Tuning a minibinder against a Bacteroidota acyltransferase

Target acyltransferase: MAYSNYSHKPRGILFALRMKAGKWLAGHFPLNIVRVWGLRFCGFKVGRQVYVGQGLFIASMNTEDNCMLIIGDRVAIGPQVMLILSSDANYSQLADIFKPVRGTITLKSDCWIGARAVILPGIIINESAIVGAGAVVTHSVDSKTIVAGVPAKVLKRIG

Starting minibinder, 65 residues: MSIKELAEIALELLKKSKVNPYRKKLAYKVVKDIMKNSGDDDDDEDKEVLEVIIQHLIDFNADVD

The two are predicted to dock like this:
């Protein structure tokens, strides 16, 4: 018998371990090919010829949702970018006022995300958009559009 | 710095850059369009765009791989 019994283990535990291991690889491994593979190991959808800068941080509170990050082809993610897939106030009394926020982040093909940019839940960065370094993106970005700042604002549309 | 000076820096960094050809072509187009449309008065938003491109090229060149 070449196969072992695997039907008794909870699926949630395996997904949680995979998520933690994949996030660690994506954020810490010194080779890009391994960082990209780490994202795929999490169950995220990642296209071809993607560059993931070192220090990528993914904030996620739902390890059972494998489709919360979608990355198209030829996307470049700068170092120390933060992708916030979920957020809440945890034990703060503000948790009584503000509901947890969750949302898929989509980085469409050829977009260019600057170092230390922060992308909030539910944001779509459309094809060939450019996000300035250090920007905090609070609204989805149209294709071929350059945004920058905190909060990010449109600087220019690429013709 | 003027738009002309920033654009020259961006073009030099692009020439040496290892980013993929499509992104390189797109960045060149943005820089060239700013240079072509630049008048006597520098546009602050155009300067900021050039600085965005310059910063991206610096940060990605400093990153491993």
């Amino acid at each position: 018998m070449a196969y072992s019994n695997y039907s008794h283990k909870p699926r949630g535990i395996l997904f949680a371990l995979r998520m933690k291991a994949g996030k660690w690889l994506a954020g810490h491994f010194p080779l890009n090919i391994v960082r990209v593979w780490g994202l795929r190991f999490c169950g995220f959808k990642v296209g071809r010829q993607v560059y993931v800068g070192q220090g990528l941080f993914i904030a996620s509170m739902n390890t059972e949702d494998n489709c919360m990050l979608i990355i198209g082809d030829r996307v470049a993610i700068g170092p120390q970018v933060m992708l916030i897939l979920s957020s809440d106030a945890n034990y703060s009394q503000l948790a009584d006022i503000f509901k947890p926020v969750r949302g898929t982040i989509t980085l469409k093909s050829d977009c260019w995300i600057g170092a230390r940019a922060v992308i909030l839940p539910g944001i779509i960065i459309n094809e060939s958009a450019i996000v300035g370094a250090g920007a905090v993106v609070t609204h989805s970005v149209d294709s071929k559009t350059i945004v920058a700042g905190v909060p990010a604002k449109v600087l220019k549309r690429i013709g | 710095m003027s738009i002309k000076e920033l654009a020259e820096i961006a073009l030099e960094l692009l020439k040496k850059s290892k980013v993929n050809p499509y992104r390189k072509k797109l960045a060149y187009k943005v820089v060239k369009d700013i240079m072509k449309n630049s008048g006597d008065d520098d546009d602050d938003e155009d300067k900021e765009v050039l600085e965005v491109i310059i910063q991206h090229l610096i940060d990605f060149n400093a990153d491993v791989d």

The site ran from the target's L31 and N32, across loops carrying Y51, W112 and G132, to strand residues I146, L155 and K156. The binder met it mainly with its second and third helices. All structures and binding effects here were computed, not measured. Each round mutated the incumbent, the best design up to that point; mutated positions are always the binder's.

Round 1 tried E45->T in helix 3, where the glutamate grazed target L155. The variant was expected to equal the incumbent and was not kept. Threonine packed against L155, apparently too small a gain to matter.

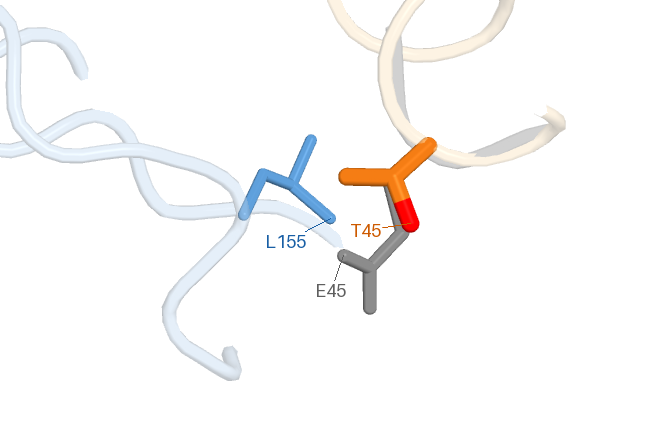
E45->T beside target L155, with the old side chain gray, the new one orange and target residues blue. Each close-up shows one of several predicted models, with close polar atoms joined by dashes; the text follows the consensus of the predictions, so the two can differ.

Round 2 tried V64->M in the C-terminal loop, where valine brushed target Y51 and Q54. The predicted verdict was a gain, and this became the incumbent. Methionine settled against Y51, its longer, flexible side chain probably reaching the ring more easily. A few contacts elsewhere, including binder D65's with target L31, were lost.

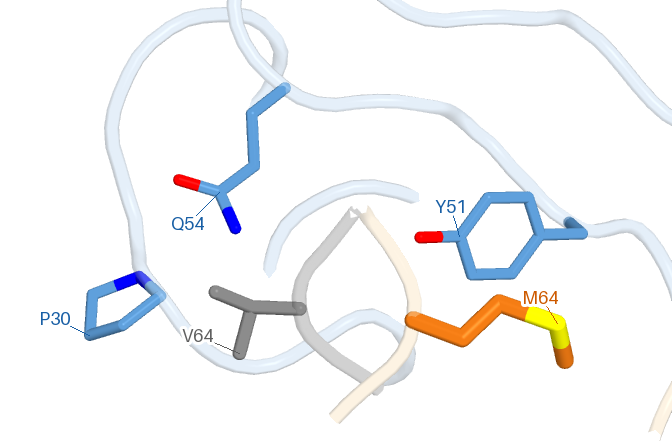
V64->M with target P30, Y51 and Q54.

Round 3 combined Y22->F/I34->F/V49->I/F60->D. In helix 2, Y22 hydrogen-bonded to target S128 and I34 skimmed K156. In helix 3, V49 lay against target I146, L155 and K156, and F60 against Y51, A76, I77, G78 and W112. The set was predicted to hinder binding severely, leaving no reliable pose. Putting a charge between aromatic rings at position 60 is a plausible cause, though it was not isolated.

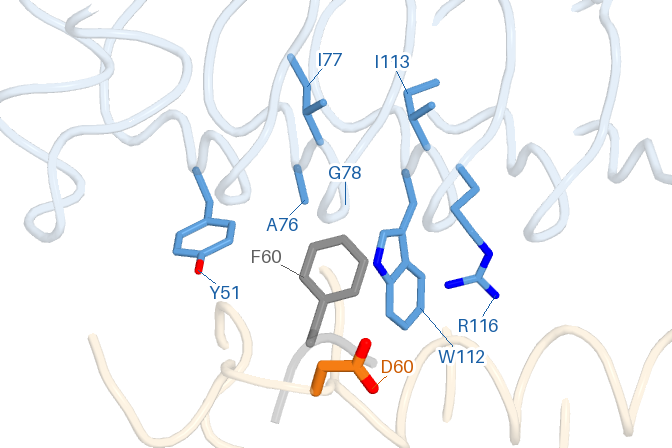
F60->D laid onto the earlier pose, with target Y51, A76 and W112.

Round 4 tried N20->P/R23->A. Loop residue N20 had little contact with target R74, while R23 in helix 2 bonded to that residue's backbone and lay on A76 and W112. Modelled in complex, the variant seemed a stronger binder and was adopted. P20 met target Y51, A23 retained W112, and binder Y22 gained hydrogen bonds to the target backbone at Q49 and V75. A stiffer loop or the room left by arginine may have let the tyrosine reseat.

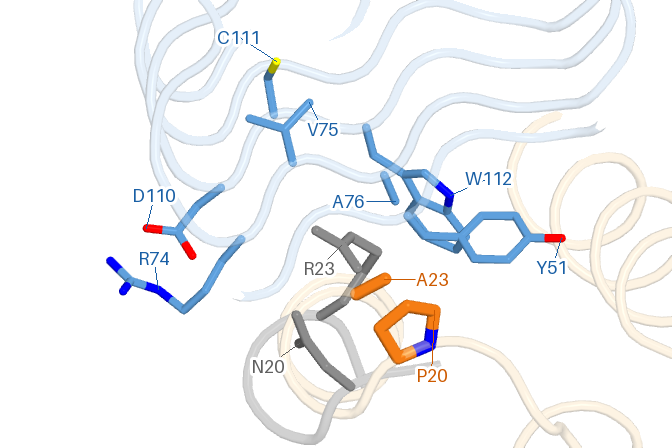
N20->P/R23->A with target Y51, R74, A76 and W112.

Round 5 tried H56->K in helix 3. Histidine rested on target W112 and G114 and hydrogen-bonded to the V131 backbone. The variant was expected to fall far short of the incumbent, and could not be placed with confidence. A long, charged side chain probably suits this close approach to the target backbone poorly.

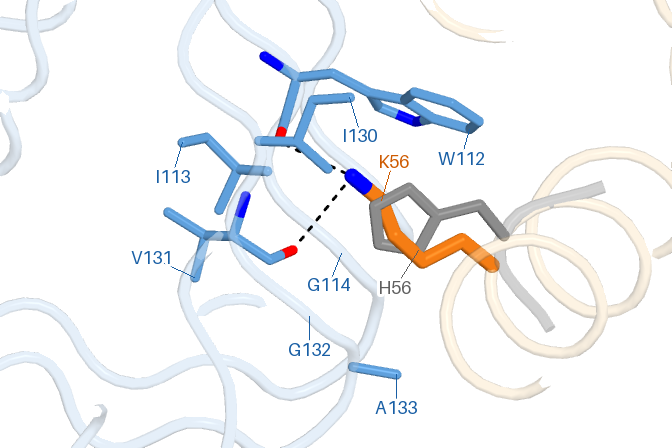
H56->K with target W112, G114 and V131.

Round 6 paired L13->I/L57->T. L13 in helix 1 had no lasting target contact, and L57 in helix 3 leaned on target W112. The computed verdict was a loss. I13 stayed clear of the target and T57 only grazed W112, although binder V19 now reached it. Thinner cover on the tryptophan may have cost something, or two beta-branched residues may have strained their helices.

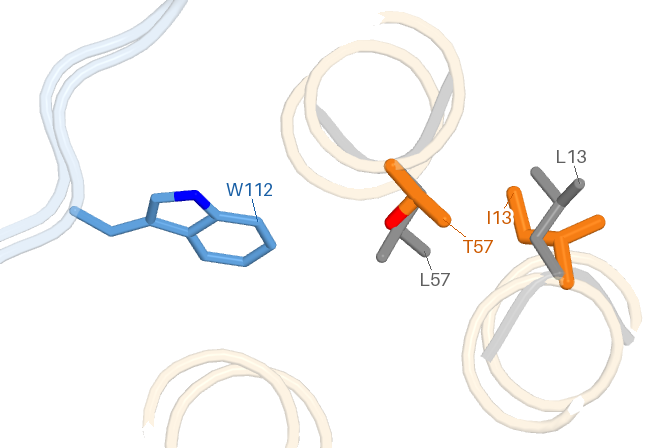
L13->I/L57->T with target W112.

Round 7 tried F60->L alone, replacing the ring that spanned target Y51, A76, I77, G78 and W112. For this binder, the mutation was predicted to hinder binding. Leucine held both aromatics but lost A76 through G78, suggesting that it underfilled the space in this background.

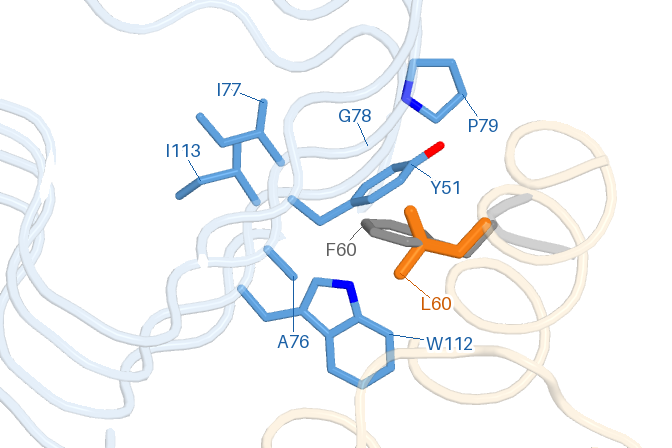
F60->L with target Y51, A76, I77, G78 and W112.

Round 8 tried V30->R in helix 2, where valine nestled against target I146 and I158. The modelled variant seemed a far weaker binder, with no dependable pose. Arginine likely forced bulk and charge onto a hydrophobic patch that has target K156 nearby.

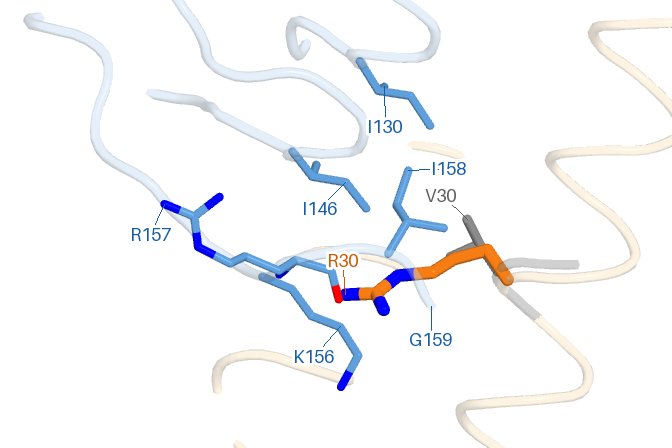
V30->R laid onto the earlier pose, with target I146, K156 and I158.

Round 9 tried Y22->F/A23->R. Y22 bonded to the target backbone at Q49 and V75 and packed from R74 to A76, while A23 touched W112. The variant was expected to fall short of the incumbent. R23 recovered its old contacts, but F22, lacking a hydroxyl, made neither hydrogen bond and touched only Q49 and R74. The lost bonds may explain the result, though arginine's return could also have contributed.

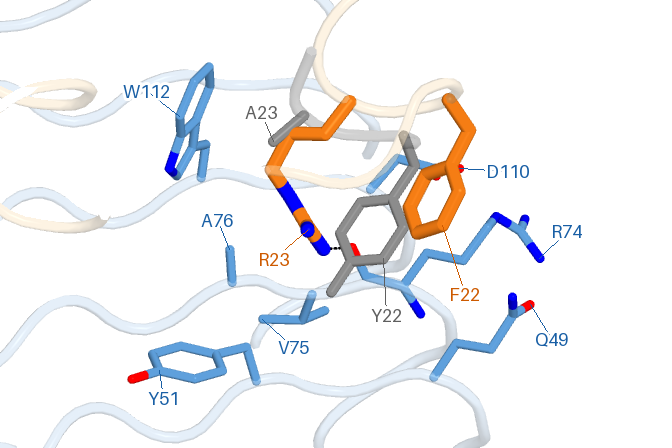
Y22->F/A23->R with target Q49, R74, V75 and W112.

Round 10 paired L26->P/D46->L. L26 in helix 2 sat on target I130, and D46 in helix 3 formed a salt bridge with target K156. The predicted verdict was a large loss, without a credible pose. Proline disrupts helical hydrogen bonding and leucine cannot pair with a charge, so either could have been responsible.

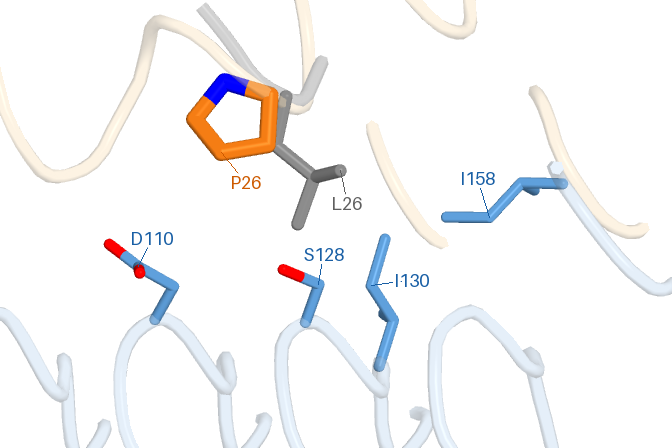
L26->P with target S128, I130 and I158.

Round 11 combined Y22->H/A23->L/A27->P/D63->E. Y22 held its bonds to the target backbone, and A23 and A27 in helix 2 touched target W112. At the end of helix 3, D63 hydrogen-bonded to target Y51 and Q54 and lay against G53 and P79. Together these were predicted to hinder binding badly, and no pose was trustworthy. A proline within the helix is again a suspect, but only one of several.

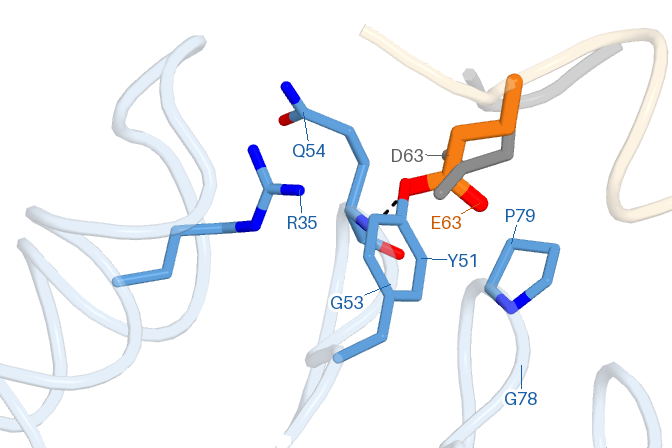
D63->E with target Y51, G53, Q54 and P79.

Round 12 tried L57->T/D63->N, altering the leucine on target W112 and the aspartate bonded to Y51 and Q54. In the model, the variant seemed a much weaker binder. T57 hardly reached W112, and N63 kept only P79, losing all of the aspartate's hydrogen bonds. Since L57->T also featured in the milder loss of round 6, the missing carboxylate probably did the extra damage.

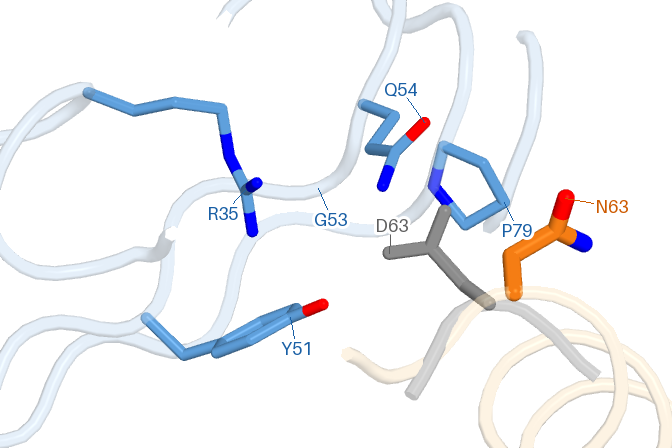
D63->N with target Y51, Q54 and P79.

Round 13 tried A27->G, removing a methyl group that rested on target W112. The variant was expected to surpass the incumbent and replaced it. Glycine scarcely touched W112 and no new contact appeared, so the contacts do not explain the gain.

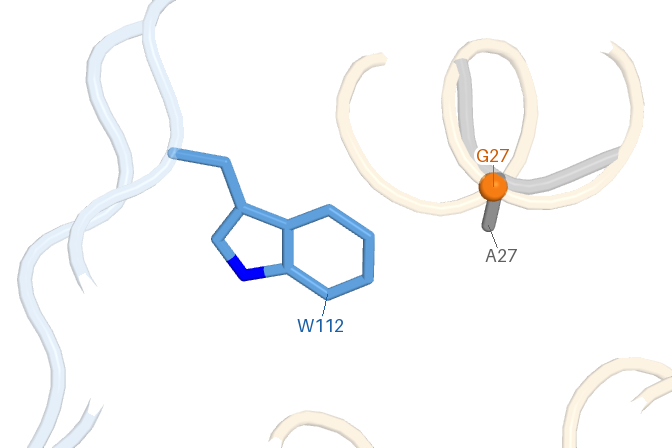
A27->G with target W112.

Round 14 paired H56->N/F60->L. H56 contacted target W112, G114 and the V131 backbone, while F60 spanned Y51, A76 through G78, and W112. The computed verdict was a gain, and both were carried forward. N56 bonded to the target backbone at A133 as well as V131, and L60 retained just the aromatics. An amide can both donate and accept hydrogen bonds, which suits exposed backbone. As F60->L alone had lost, asparagine was the likelier contributor, though the background had also changed.

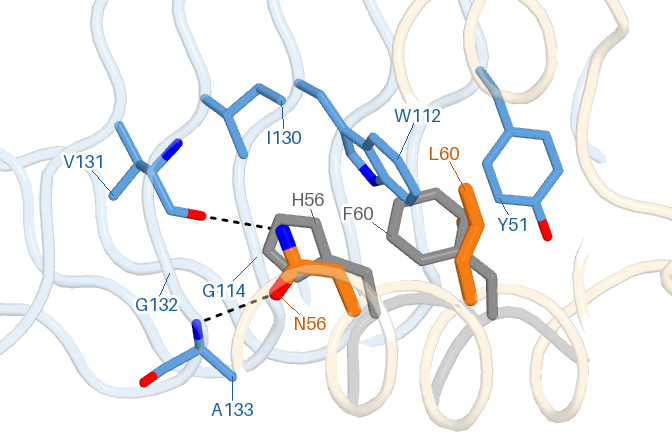
H56->N/F60->L with target Y51, W112, V131 and A133.

Round 15 combined V19->I/K29->R/V52->I/L57->T. Loop residue V19 had no stable target contact, and K29 in helix 2 lay on target I158. In helix 3, V52 skimmed target I130, G132, I146, A148 and L155, and L57 covered W112. The set was predicted to help binding and became the incumbent. I19 reached W112 as T57 withdrew, and I52 packed against G132, I146 and A148. The larger isoleucines plausibly filled gaps, offsetting R29's approach to the like charge of target K144, but no mutation can be credited alone.

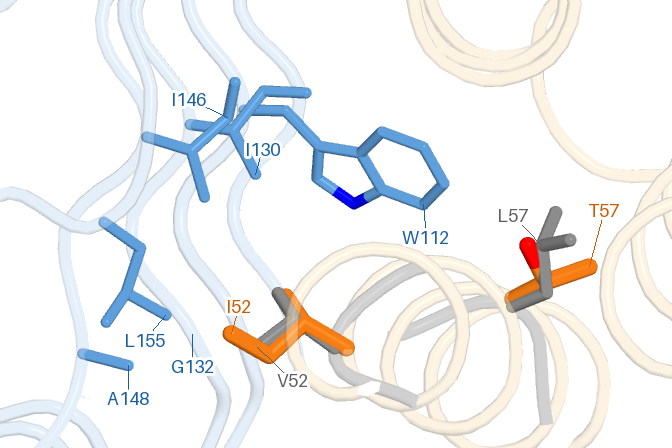
V52->I/L57->T with target W112, G132, I146 and A148.

Round 16 tried N56->Q/D63->E, lengthening the residues bonded to target V131 and A133 and to Y51 and Q54, respectively. Modelled with the target, the variant seemed a weaker binder. Q56 added packing on G114 and G132 but lost the V131 bond, and E63 lost the side-chain bond to Y51. An extra methylene probably carried one or both polar groups past their partners.

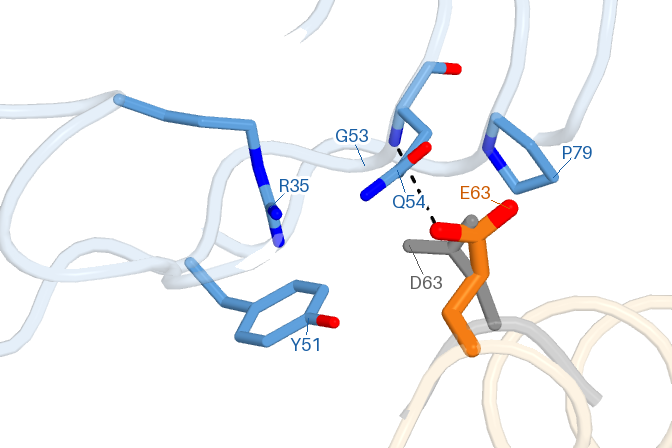
D63->E with target Y51, G53, Q54 and P79.

Round 17 revisited E45->T, the glutamate still only brushing target L155. The variant was expected to match the incumbent and was set aside. Threonine again packed on L155, while binder V49 lost target I146.

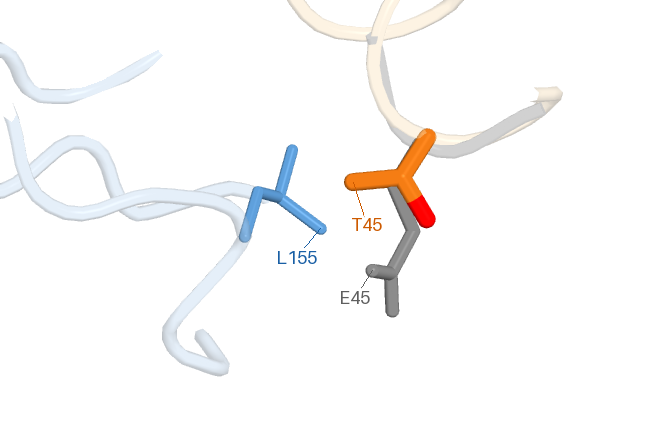
E45->T with target L155.

Round 18 tried M35->L in helix 2, at a position with no persistent target contact. The predicted verdict was neutral, so the incumbent stayed. Leucine also remained off the interface, and a new salt bridge between binder D65 and target R35 brought no evident benefit.

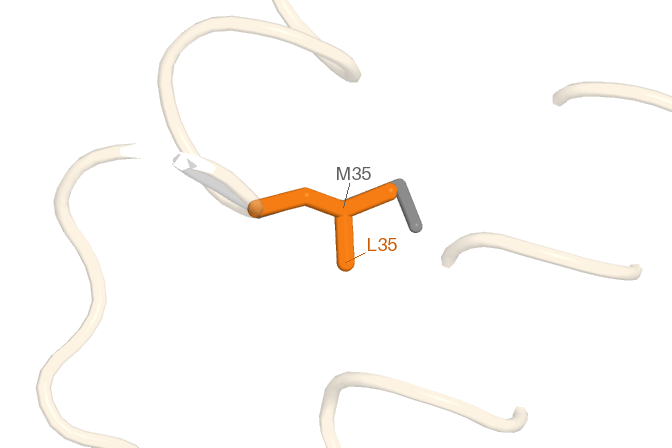
M35->L, with no target residue close enough to draw.

The best design was that of round 15, carrying V19->I/N20->P/R23->A/A27->G/K29->R/V52->I/H56->N/L57->T/F60->L/V64->M. It was predicted to bind far better than the start, with a confidently modelled interface.

Final minibinder: MSIKELAEIALELLKKSKIPPYAKKLGYRVVKDIMKNSGDDDDDEDKEVLEIIIQNTIDLNADMD

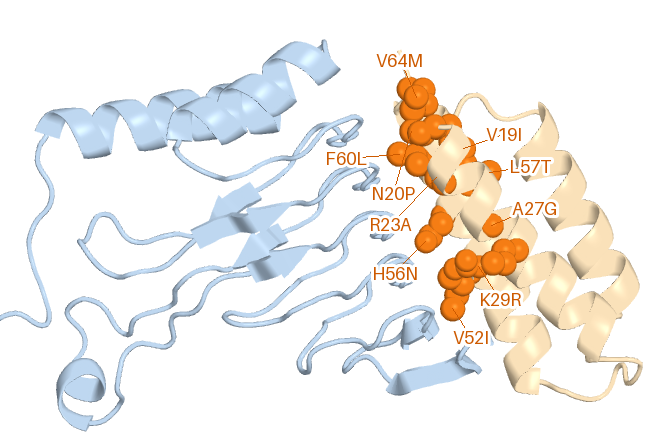
The final complex, with the target pale blue, the binder pale orange and the side chains that differ from the start as orange spheres.

The predictions favor nonpolar cover on the target's Y51 and W112, supplied by binder I19, P20, A23, L60 and M64. Leucine at 60 came out ahead only alongside N56. They also favor aliphatic residues at binder positions 26, 30, 49 and 52, facing the target patch around I130, I146, L155 and I158. Between and beside these patches, they favor precisely sized polar groups: tyrosine at 22 and asparagine at 56 for the target backbone, and aspartate at 63 for Y51 and Q54. Binder D46 paired with target K156, although its value was never isolated, and positions 35 and 45 tolerated the substitutions tried.

The predictions argue against long positive side chains at 30 and 56. Less directly, because these came in combinations, they argue against charge at 60, proline within helix 2, removing the hydroxyl at 22, and lengthening N56 or lengthening or neutralizing D63.